# Side-chain swaps in an antibody Fv against cystatin-B

The starting design was an antibody Fv that sat against cystatin-B, a cysteine protease inhibitor, here from a fish of the group Clupeocephala. All structures and binding outcomes below were computed, and none came from an assay.

Target sequence: MLCGGTSQAKEADQEIQQLCDSMKPHAEQKAGKTYDVFTARSYKTQVVAGTNYFIKVHVGGDDHVHLRVHKQLPCNGGETSLSAMQQSKTHHDPIEFF

Starting Fv: VH: QVQLVQSGAEVKKPGSSVKVSCKASGGIFGNLELSWVRQAPGQGLEWMGSIIPALGTANYAQKFQGRVTITADESTSTAYMELSSLRSEDTAVYYCAREGLLNTYHWGQGTLVTVSS VL: DIQMTQSPSSVSASVGDRVTITCRASQGIGNILNWYQQKPGKAPKLLIYAASSLQSGVPSRFSGSGSGTDFTLTISSLQPEDFATYYCQQPKNGWTFGQGTKVEIK

This is the structural model for those sequences.
């Protein structure tokens, strides 16, 4: 079984923003509110059976959320899901695994 | 926008090797599958192998086992496919394709490799 | 290796026709099956993933069905831009493409 590795935080790109856009309704459901701003800033990856993406998303003012998005390996269907979320983060809060 | 740009066309002699590159720009490179697929003139699509660059382990189609080597360099976001002991039937367009995050694949433009004496 | 067998190898059809292409896997692959369209000189284009899910930007006249070993791609009303070669592909264990089905003008 592959151990989860850590990566340096990387700046979000258009591909990560598109992933966040697809997760936005799920994040709003978990948070119990809607977001007018949902801009990915940075992310880290963790190799599991697939990949966990831990994404810092700006949601207005200094308010940020951290999303954990799991992407399956292609052999298992390649689906993505929002598996966990942390609220009430700032831009200075480091991305940690959760 | 993810783009995959492949190296240019090559003309090779039988018995030699070719190494085709595929540079990814505007996207995630290390954690997503990148595959090599070839197509001989008038023929169908034929998978050669794949790699997940962060894991470094390539998986090869049985037909090409022993002749193909697929590698990746994360620092340059570039994957390579090297095919050895070339024959005339290896004349084909070679494509790279990288898994997207949302159930899609991004394809390179293709590289024509011609094997002739 | 999982082998993929497409039929027919070619279809001669007119604009507006319903076209059906089938694909059979040599062993069960669940719904892990893609359909590609390829025009001459171009890279393949993904139409359908997960047997029946329509890729973004693909017209709704394309649909996919099936699971296990038997899969179908349907074009409900053929358009001029649909004359192309179609491939099924399994990504469950390595990749295997079907032999292709060429859809031609009658």
């Amino acid at each position: 079984m592959l151990c989860g590795g850590t990566s340096q935080a990387k700046e979000a790109d258009q591909e990560i923003q598109q992933l966040c856009d697809s997760m936005k309704p799920h994040a709003e459901q978990k948070a119990g509110k809607t977001y007018d701003v949902f801009t990915a800033r940075s992310y880290k990856t963790q190799v599991v059976a697939g990949t966990n993406y831990f994404i810092k998303v700006h949601v207005g003012g200094d308010d940020h959320v951290h999303l954990r998005v799991h992407k399956q390996l292609p052999c298992n269907g390649g689906e993505t899901s929002l598996s966990a979320m942390q609220q009430s983060k700032t831009h200075h809060d480091p991305i940690e695994f959760f | 926008q993810v783009q995959l740009v492949q190296s240019g066309a090559e003309v090779k002699k039988p018995g030699s090797s070719v190494k085709v590159s595929c540079k990814a720009s505007g996207g995630i490179f290390g954690n997503l599958e990148l595959s090599w697929v070839r197509q001989a003139p008038g023929q169908g699509l034929e998978w050669m192998g794949s790699i997940i660059p962060a894991l470094g382990t390539a998986n090869y189609a049985q037909k090409f086992q022993g002749r193909v080597t697929i590698t990746a360099d994360e620092s340059t976001s570039t994957a390579y496919m090297e095919l050895s002991s070339l024959r005339s039937e290896d004349t084909a367009v070679y494509y790279c394709a990288r898994e997207g995050l949302l159930n899609t694949y991004h394809w390179g433009q293709g590289t024509l490799v011609t094997v002739s004496s | 290796d999982i082998q993929m067998t497409q039929s027919p190898s070619s279809v001669s059809a007119s604009v507006g026709d319903r076209v059906t292409i089938t694909c059979r896997a040599s062993q069960g692959i669940g719904n892990i099956l893609n359909w590609y369209q390829q025009k001459p000189g171009k890279a393949p284009k993904l139409l359908i993933y997960a047997a029946s899910s329509l890729q973004s930007g693909v017209p709704s006249r394309f649909s996919g069905s099936g699971s296990g070993t038997d899969f179908t791609l349907t074009i409900s009303s053929l358009q001029p831009e649909d004359f192309a070669t179609y491939y099924c592909q399994q990504p469950k264990n390595g990749w295997t493409f079907g032999q292709g089905t060429k859809v031609e003008i009658k």

Numbering runs sequentially along each chain, with no antibody scheme. Binder residues are marked heavy or light.

The heavy chain made most of the interface. In CDR-H3, heavy Leu101 and Leu102 lay along the target helix carrying Glu15, Gln18 and Leu19, while heavy Arg98 and Glu99 formed salt bridges with target Glu15 and Lys71, respectively. In CDR-H1, heavy Ile28 rested against target Ile16 and Tyr43, and heavy Asn31 hydrogen-bonded to Thr45 on a target strand. Light Ile32 touched Asn76 in a target loop.

Each mutant was built on and compared with the template, meaning the best design up to that point.

## Light Ile32Phe

According to the structural model, light Ile32Phe left binding essentially unaffected. In CDR-L1, the isoleucine had touched target Asn76, and the larger ring also reached Cys75 and Gly77. Covering more of this loop apparently added little, and the swap was not kept.

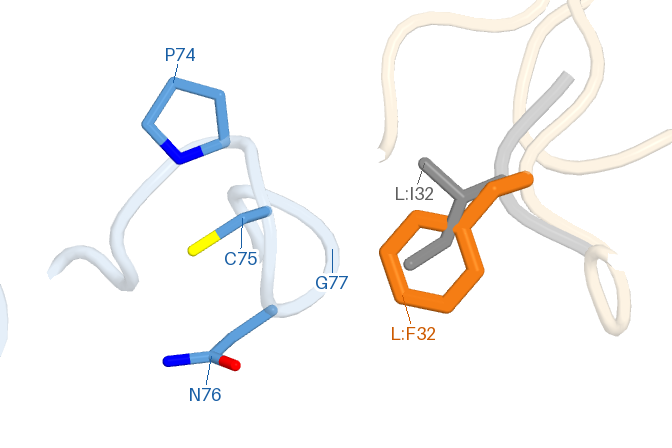
Light Ile32Phe, with the old side chain in gray, the new one in orange, and target Pro74, Cys75, Asn76 and Gly77 in blue. The close-ups each come from a single predicted structure, whose polar contacts are dashed; the discussion ignores those that don't recur across predictions.

## Heavy Glu99Gln

With heavy Glu99Gln, the Fv was predicted to bind less tightly. The glutamine still lay against target Lys71 and Pro74, but its neutral amide could not keep the salt bridge to the lysine, and heavy Leu32 lost contact with that residue too. New hydrogen bonds, including one from the glutamine to the target Gln72 backbone, seemingly did not make up for the charge. The template kept its glutamate.

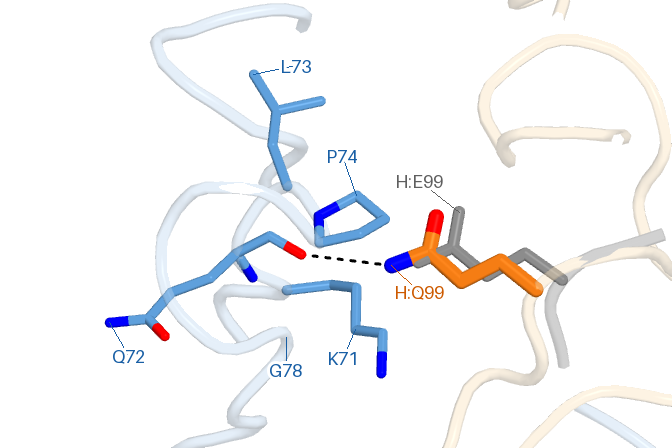
Heavy Glu99Gln beside target Lys71, Gln72 and Pro74.

## Heavy Ile28Glu and Gly100Ser

The modelled complex bearing heavy Ile28Glu and Gly100Ser was about as tight as the template's. Heavy Glu28 gave up nonpolar contact with target Ile16 and Tyr43 for a salt bridge to Lys10, a hydrogen bond to Tyr43 and contact with Tyr53. In CDR-H3, heavy Ser100 made a backbone hydrogen bond to target Lys71, which the glycine had only grazed. The polar gains may have just offset the cost of shedding water, and neither swap was kept.

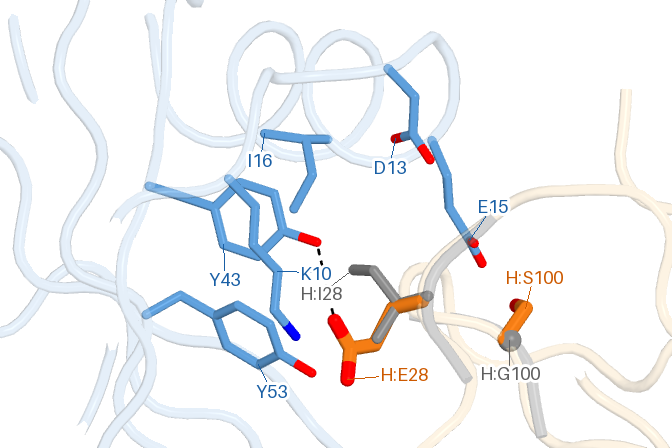
Heavy Ile28Glu and Gly100Ser with target Lys10, Ile16, Tyr43 and Tyr53.

## Heavy Gly27Ser

The structural model indicated that heavy Gly27Ser increased binding. This CDR-H1 glycine had only brushed target Asp13. The serine hydrogen-bonded to the target Glu11 backbone and engaged Asp13 and Tyr43 through both its side chain and its backbone, although heavy Ile28 slipped off that tyrosine. A small hydroxyl probably suited the site because it could reach polar partners while letting the main chain sit close. This mutant became the template.

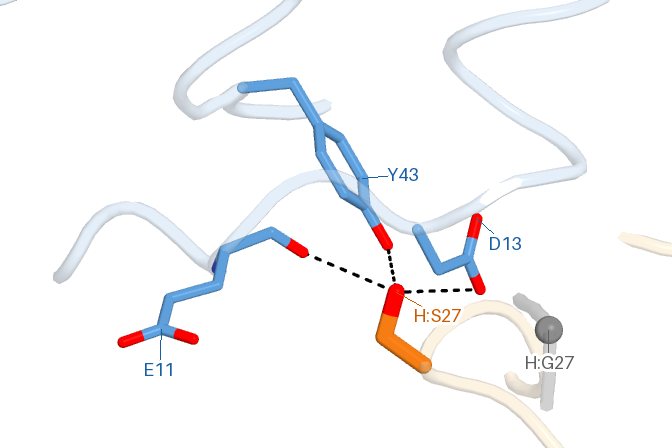
Heavy Gly27Ser near target Glu11, Asp13 and Tyr43, with the old binder laid onto the new pose.

## Heavy Leu102Ile

With heavy Leu102Ile, the Fv appeared in the model to bind just as tightly. Both isomers leaned on Gln18 and Leu19 of the target helix, so the position of the branch seemed unimportant here. The leucine stayed.

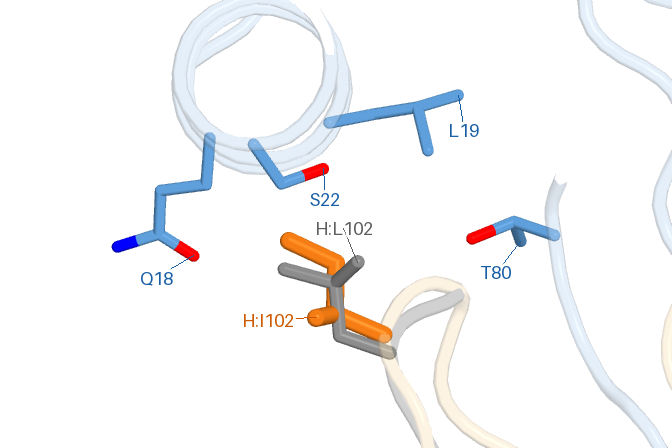
Heavy Leu102Ile with target Gln18, Leu19, Ser22 and Thr80.

## Heavy Leu101Ile

The complex bearing heavy Leu101Ile was predicted to be tighter than the template's. In the template, the leucine had contacted target Glu15, Ile16, Leu19 and Tyr53. The isoleucine let go of Ile16, held the others, and made backbone hydrogen bonds to target Glu15 and Lys71. Branching at the beta carbon restricts the main chain, which may have set CDR-H3 in a better position for those bonds. The swap joined heavy Gly27Ser in the template.

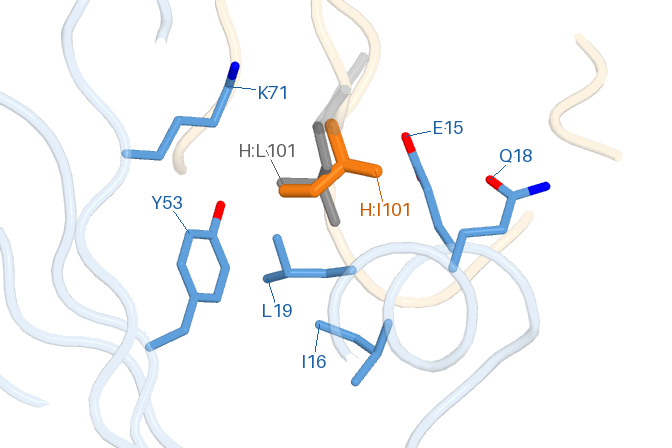
Heavy Leu101Ile among target Glu15, Ile16, Leu19, Tyr53 and Lys71.

## Light Ala51Gly

Going by the structural model, light Ala51Gly made no real difference to binding. Neither residue at this CDR-L2 position had lasting contact with the target, so there was little to gain or lose. The template was unchanged.

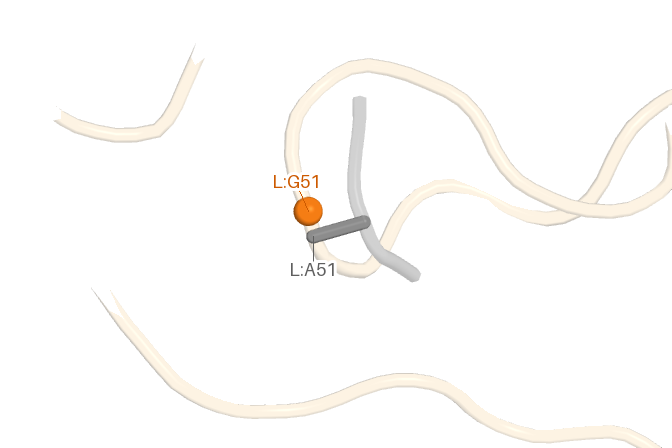
Light Ala51Gly, with no target residue near enough to be drawn.

## Heavy Asn31Glu

With heavy Asn31Glu, the Fv was expected to bind about as tightly as before. Like the asparagine, the glutamate hydrogen-bonded to target Thr45 and lay against Thr45 and Thr51. It added a salt bridge to target Lys10, and heavy Leu55 met target Val47, but heavy Ser27 lost its backbone hydrogen bond to target Tyr43. These changes may have cancelled out, and the template stayed as it was.

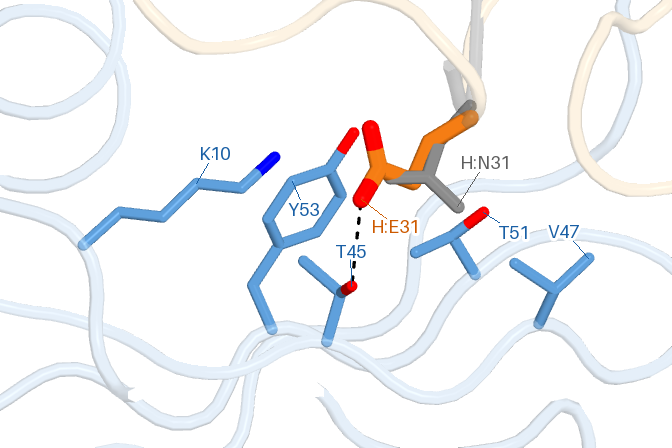
Heavy Asn31Glu with target Lys10, Thr45, Val47 and Thr51.

## Heavy Ser27Arg and Ile101Asp

The complex bearing heavy Ser27Arg and Ile101Asp was predicted to be far looser. The Fv could not be placed reliably, so there were no new contacts to interpret. Arginine was plausibly too bulky for the serine's hydrogen-bonding niche, and aspartate would have put a negative charge beside target Glu15 and the nonpolar Leu19. Either or both could have been responsible, and neither was kept.

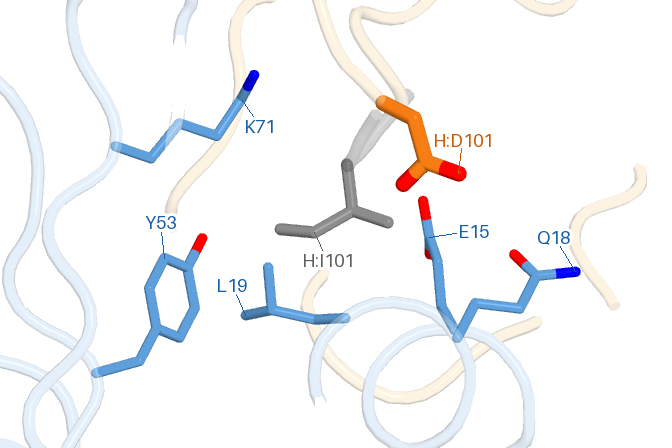
Heavy Ile101Asp laid onto the earlier design's pose, near target Glu15, Leu19, Tyr53 and Lys71.

## Heavy Leu32Tyr and Glu99Leu

According to the structural model, heavy Leu32Tyr with Glu99Leu decreased binding sharply, and no trustworthy bound arrangement emerged. Both original residues, in CDR-H1 and CDR-H3, had touched target Lys71. Leucine could not form the glutamate's salt bridge, echoing heavy Glu99Gln, and tyrosine may have crowded the same spot. Their effects could not be separated, and both were dropped.

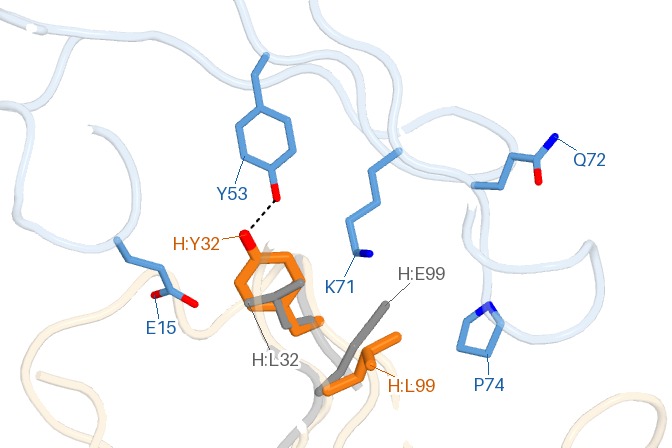
Heavy Leu32Tyr and Glu99Leu with target Tyr53, Lys71, Gln72 and Pro74.

## Heavy Ile28Phe

With heavy Ile28Phe, the modelled Fv appeared to bind less tightly. The isoleucine had nestled against target Glu15 and Ile16, whereas the ring found no stable contact. Neighboring heavy Phe29 met those residues and target Tyr43 instead, and heavy Ser27 lost its hydrogen bonds to that tyrosine and its backbone bond to target Asp13. The larger residue seemed to have rearranged CDR-H1 at the serine's expense. The isoleucine stayed.

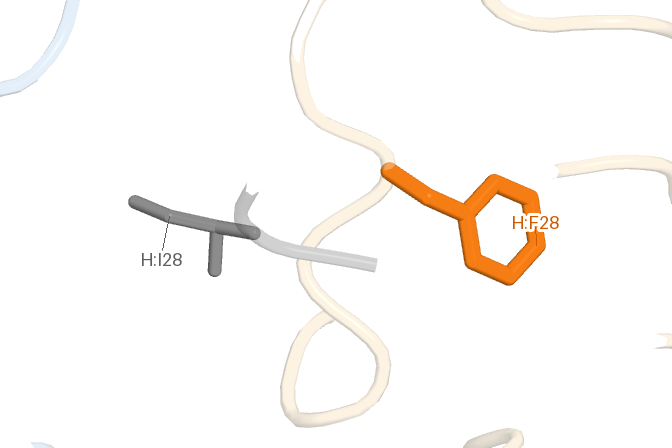
Heavy Ile28Phe, with the old binder laid onto the new pose and no target residue near enough to be drawn.

## Heavy Ser27Val and Leu102Met

The computed complex bearing heavy Ser27Val and Leu102Met was much looser than the template's. Valine, which has no hydroxyl, only skimmed target Lys10, Glu11, Asp13 and Tyr43, all hydrogen-bond partners of the serine. Methionine held target Gln18 and Leu19 but lost Ser22, and heavy Glu33 came away from target Pro74. The missing hydrogen bonds looked the likelier cause, though neither swap was tested alone. Both were discarded.

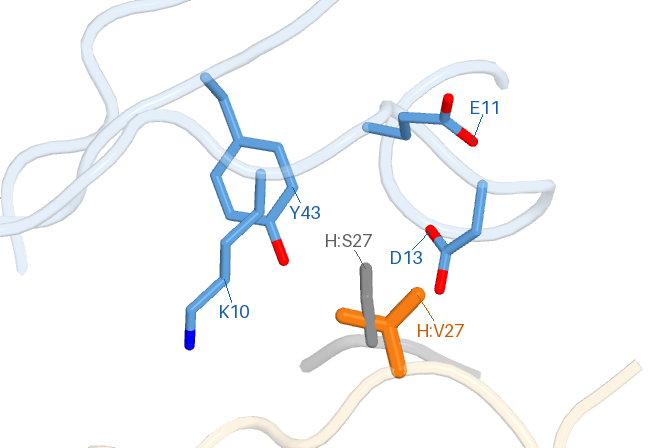
Heavy Ser27Val with target Lys10, Glu11, Asp13 and Tyr43.

## Light Ile32Ser

In the structural model, light Ile32Ser left binding about the same, even though the serine lost the contact with target Asn76. Since phenylalanine had also been neutral, this position probably contributed little. The template kept its isoleucine.

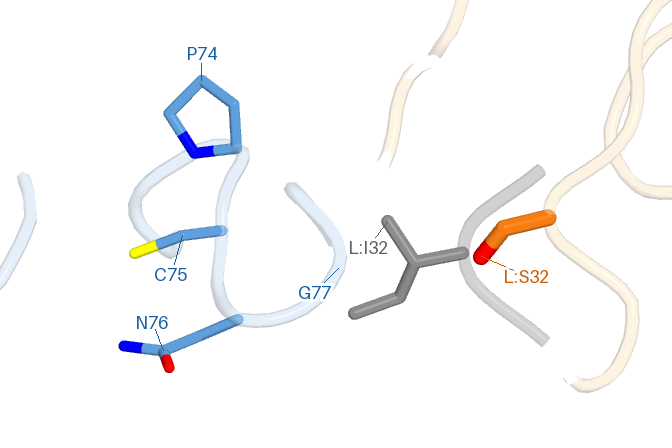
Light Ile32Ser beside target Pro74, Cys75, Asn76 and Gly77.

## Heavy Asn31Glu and Leu55Ser

With heavy Asn31Glu and Leu55Ser, the Fv was predicted to bind more tightly. The glutamate preserved the asparagine's contacts with target Thr45 and Thr51, this time without a salt bridge to Lys10. In CDR-H2, the leucine had been in marginal contact with target Val47, and the serine had no steady partner.

Heavy Asn31Glu alone had been neutral on the same template, which pointed to heavy Leu55Ser or to the combination, but the contacts did not explain the gain. Both swaps entered the template.

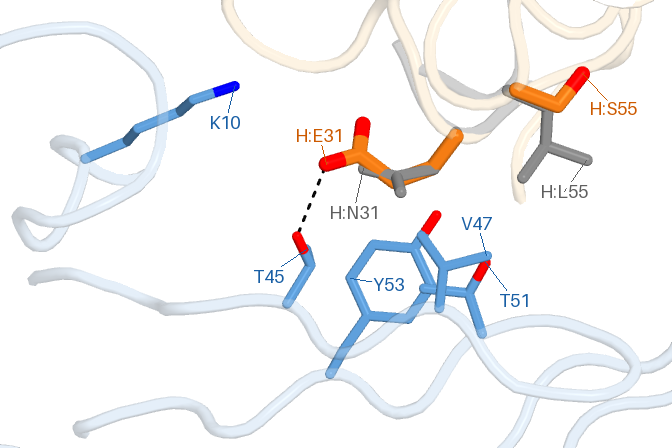
Heavy Asn31Glu and Leu55Ser with target Lys10, Thr45, Val47 and Thr51.

## Heavy Glu99Asp

The complex bearing heavy Glu99Asp was expected to be looser than the template's. Aspartate kept the salt bridge to target Lys71 and the contact with Pro74, but no longer lay against the lysine. Nearby, heavy Gly100 and Asn103 gained hydrogen bonds to target Lys71 and heavy Tyr105 met target Pro74, while heavy Leu102 lost target Ser22. Glutamate's length therefore seemed to matter along with its charge, and it was retained.

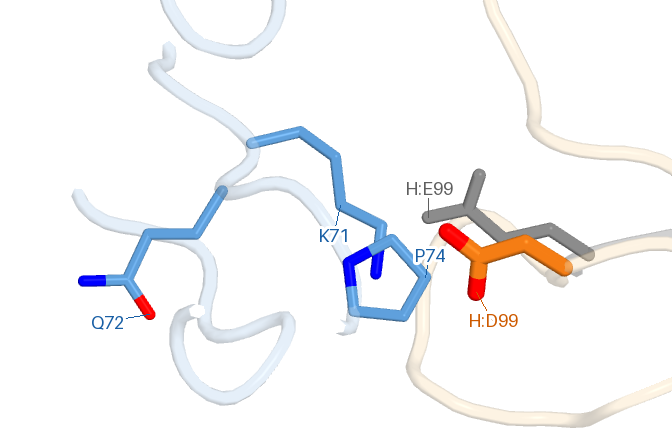
Heavy Glu99Asp with target Lys71, Gln72 and Pro74.

## The final design

The best design carried heavy Gly27Ser, Asn31Glu, Leu55Ser and Leu101Ile, with the light chain unchanged. Its predicted binding was far better than the starting Fv's, although the interface was modelled with only moderate confidence.

Final Fv: VH: QVQLVQSGAEVKKPGSSVKVSCKASGSIFGELELSWVRQAPGQGLEWMGSIIPASGTANYAQKFQGRVTITADESTSTAYMELSSLRSEDTAVYYCAREGILNTYHWGQGTLVTVSS VL: DIQMTQSPSSVSASVGDRVTITCRASQGIGNILNWYQQKPGKAPKLLIYAASSLQSGVPSRFSGSGSGTDFTLTISSLQPEDFATYYCQQPKNGWTFGQGTKVEIK

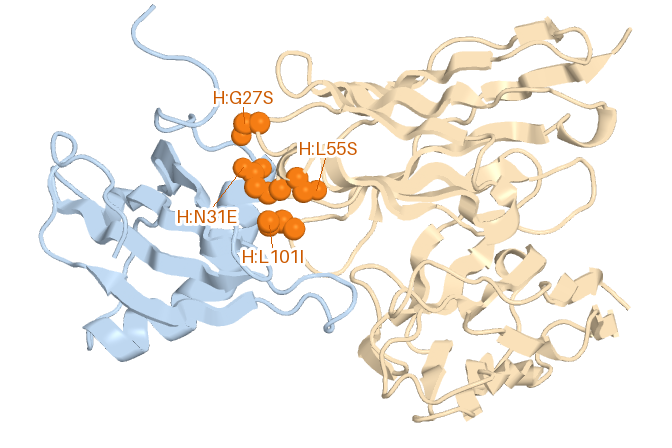
The final complex, with the target in pale blue, the binder in pale orange, and side chains that differ from the start as orange spheres.

## What this target wanted from a binder

The predictions favored an interface carried by CDR-H1 and CDR-H3. At heavy 27 they preferred a small hydrogen-bonding residue, serine, facing target Glu11, Asp13 and Tyr43. At heavy 101 they preferred a beta-branched hydrophobe, isoleucine, against target Glu15, Leu19 and Tyr53. At heavy 99, glutamate offered both the charge and the reach for target Lys71. Heavy Arg98 paired with target Glu15 in the starting and final designs, but was never varied.

Other positions looked more forgiving. Heavy 102 accepted leucine or isoleucine, and the light-chain swaps made little difference. Heavy 31 could bond to target Thr45 as asparagine or glutamate, with glutamate favored when accompanied by serine at heavy 55.

The predictions argued against neutralizing or shortening heavy Glu99, and against phenylalanine at heavy 28. Arginine or valine at heavy 27, aspartate at heavy 101 and tyrosine at heavy 32 also looked risky, though each was seen only in a double mutant. Extra contacts alone were a poor guide, since several mutants gained them without any improvement in predicted binding.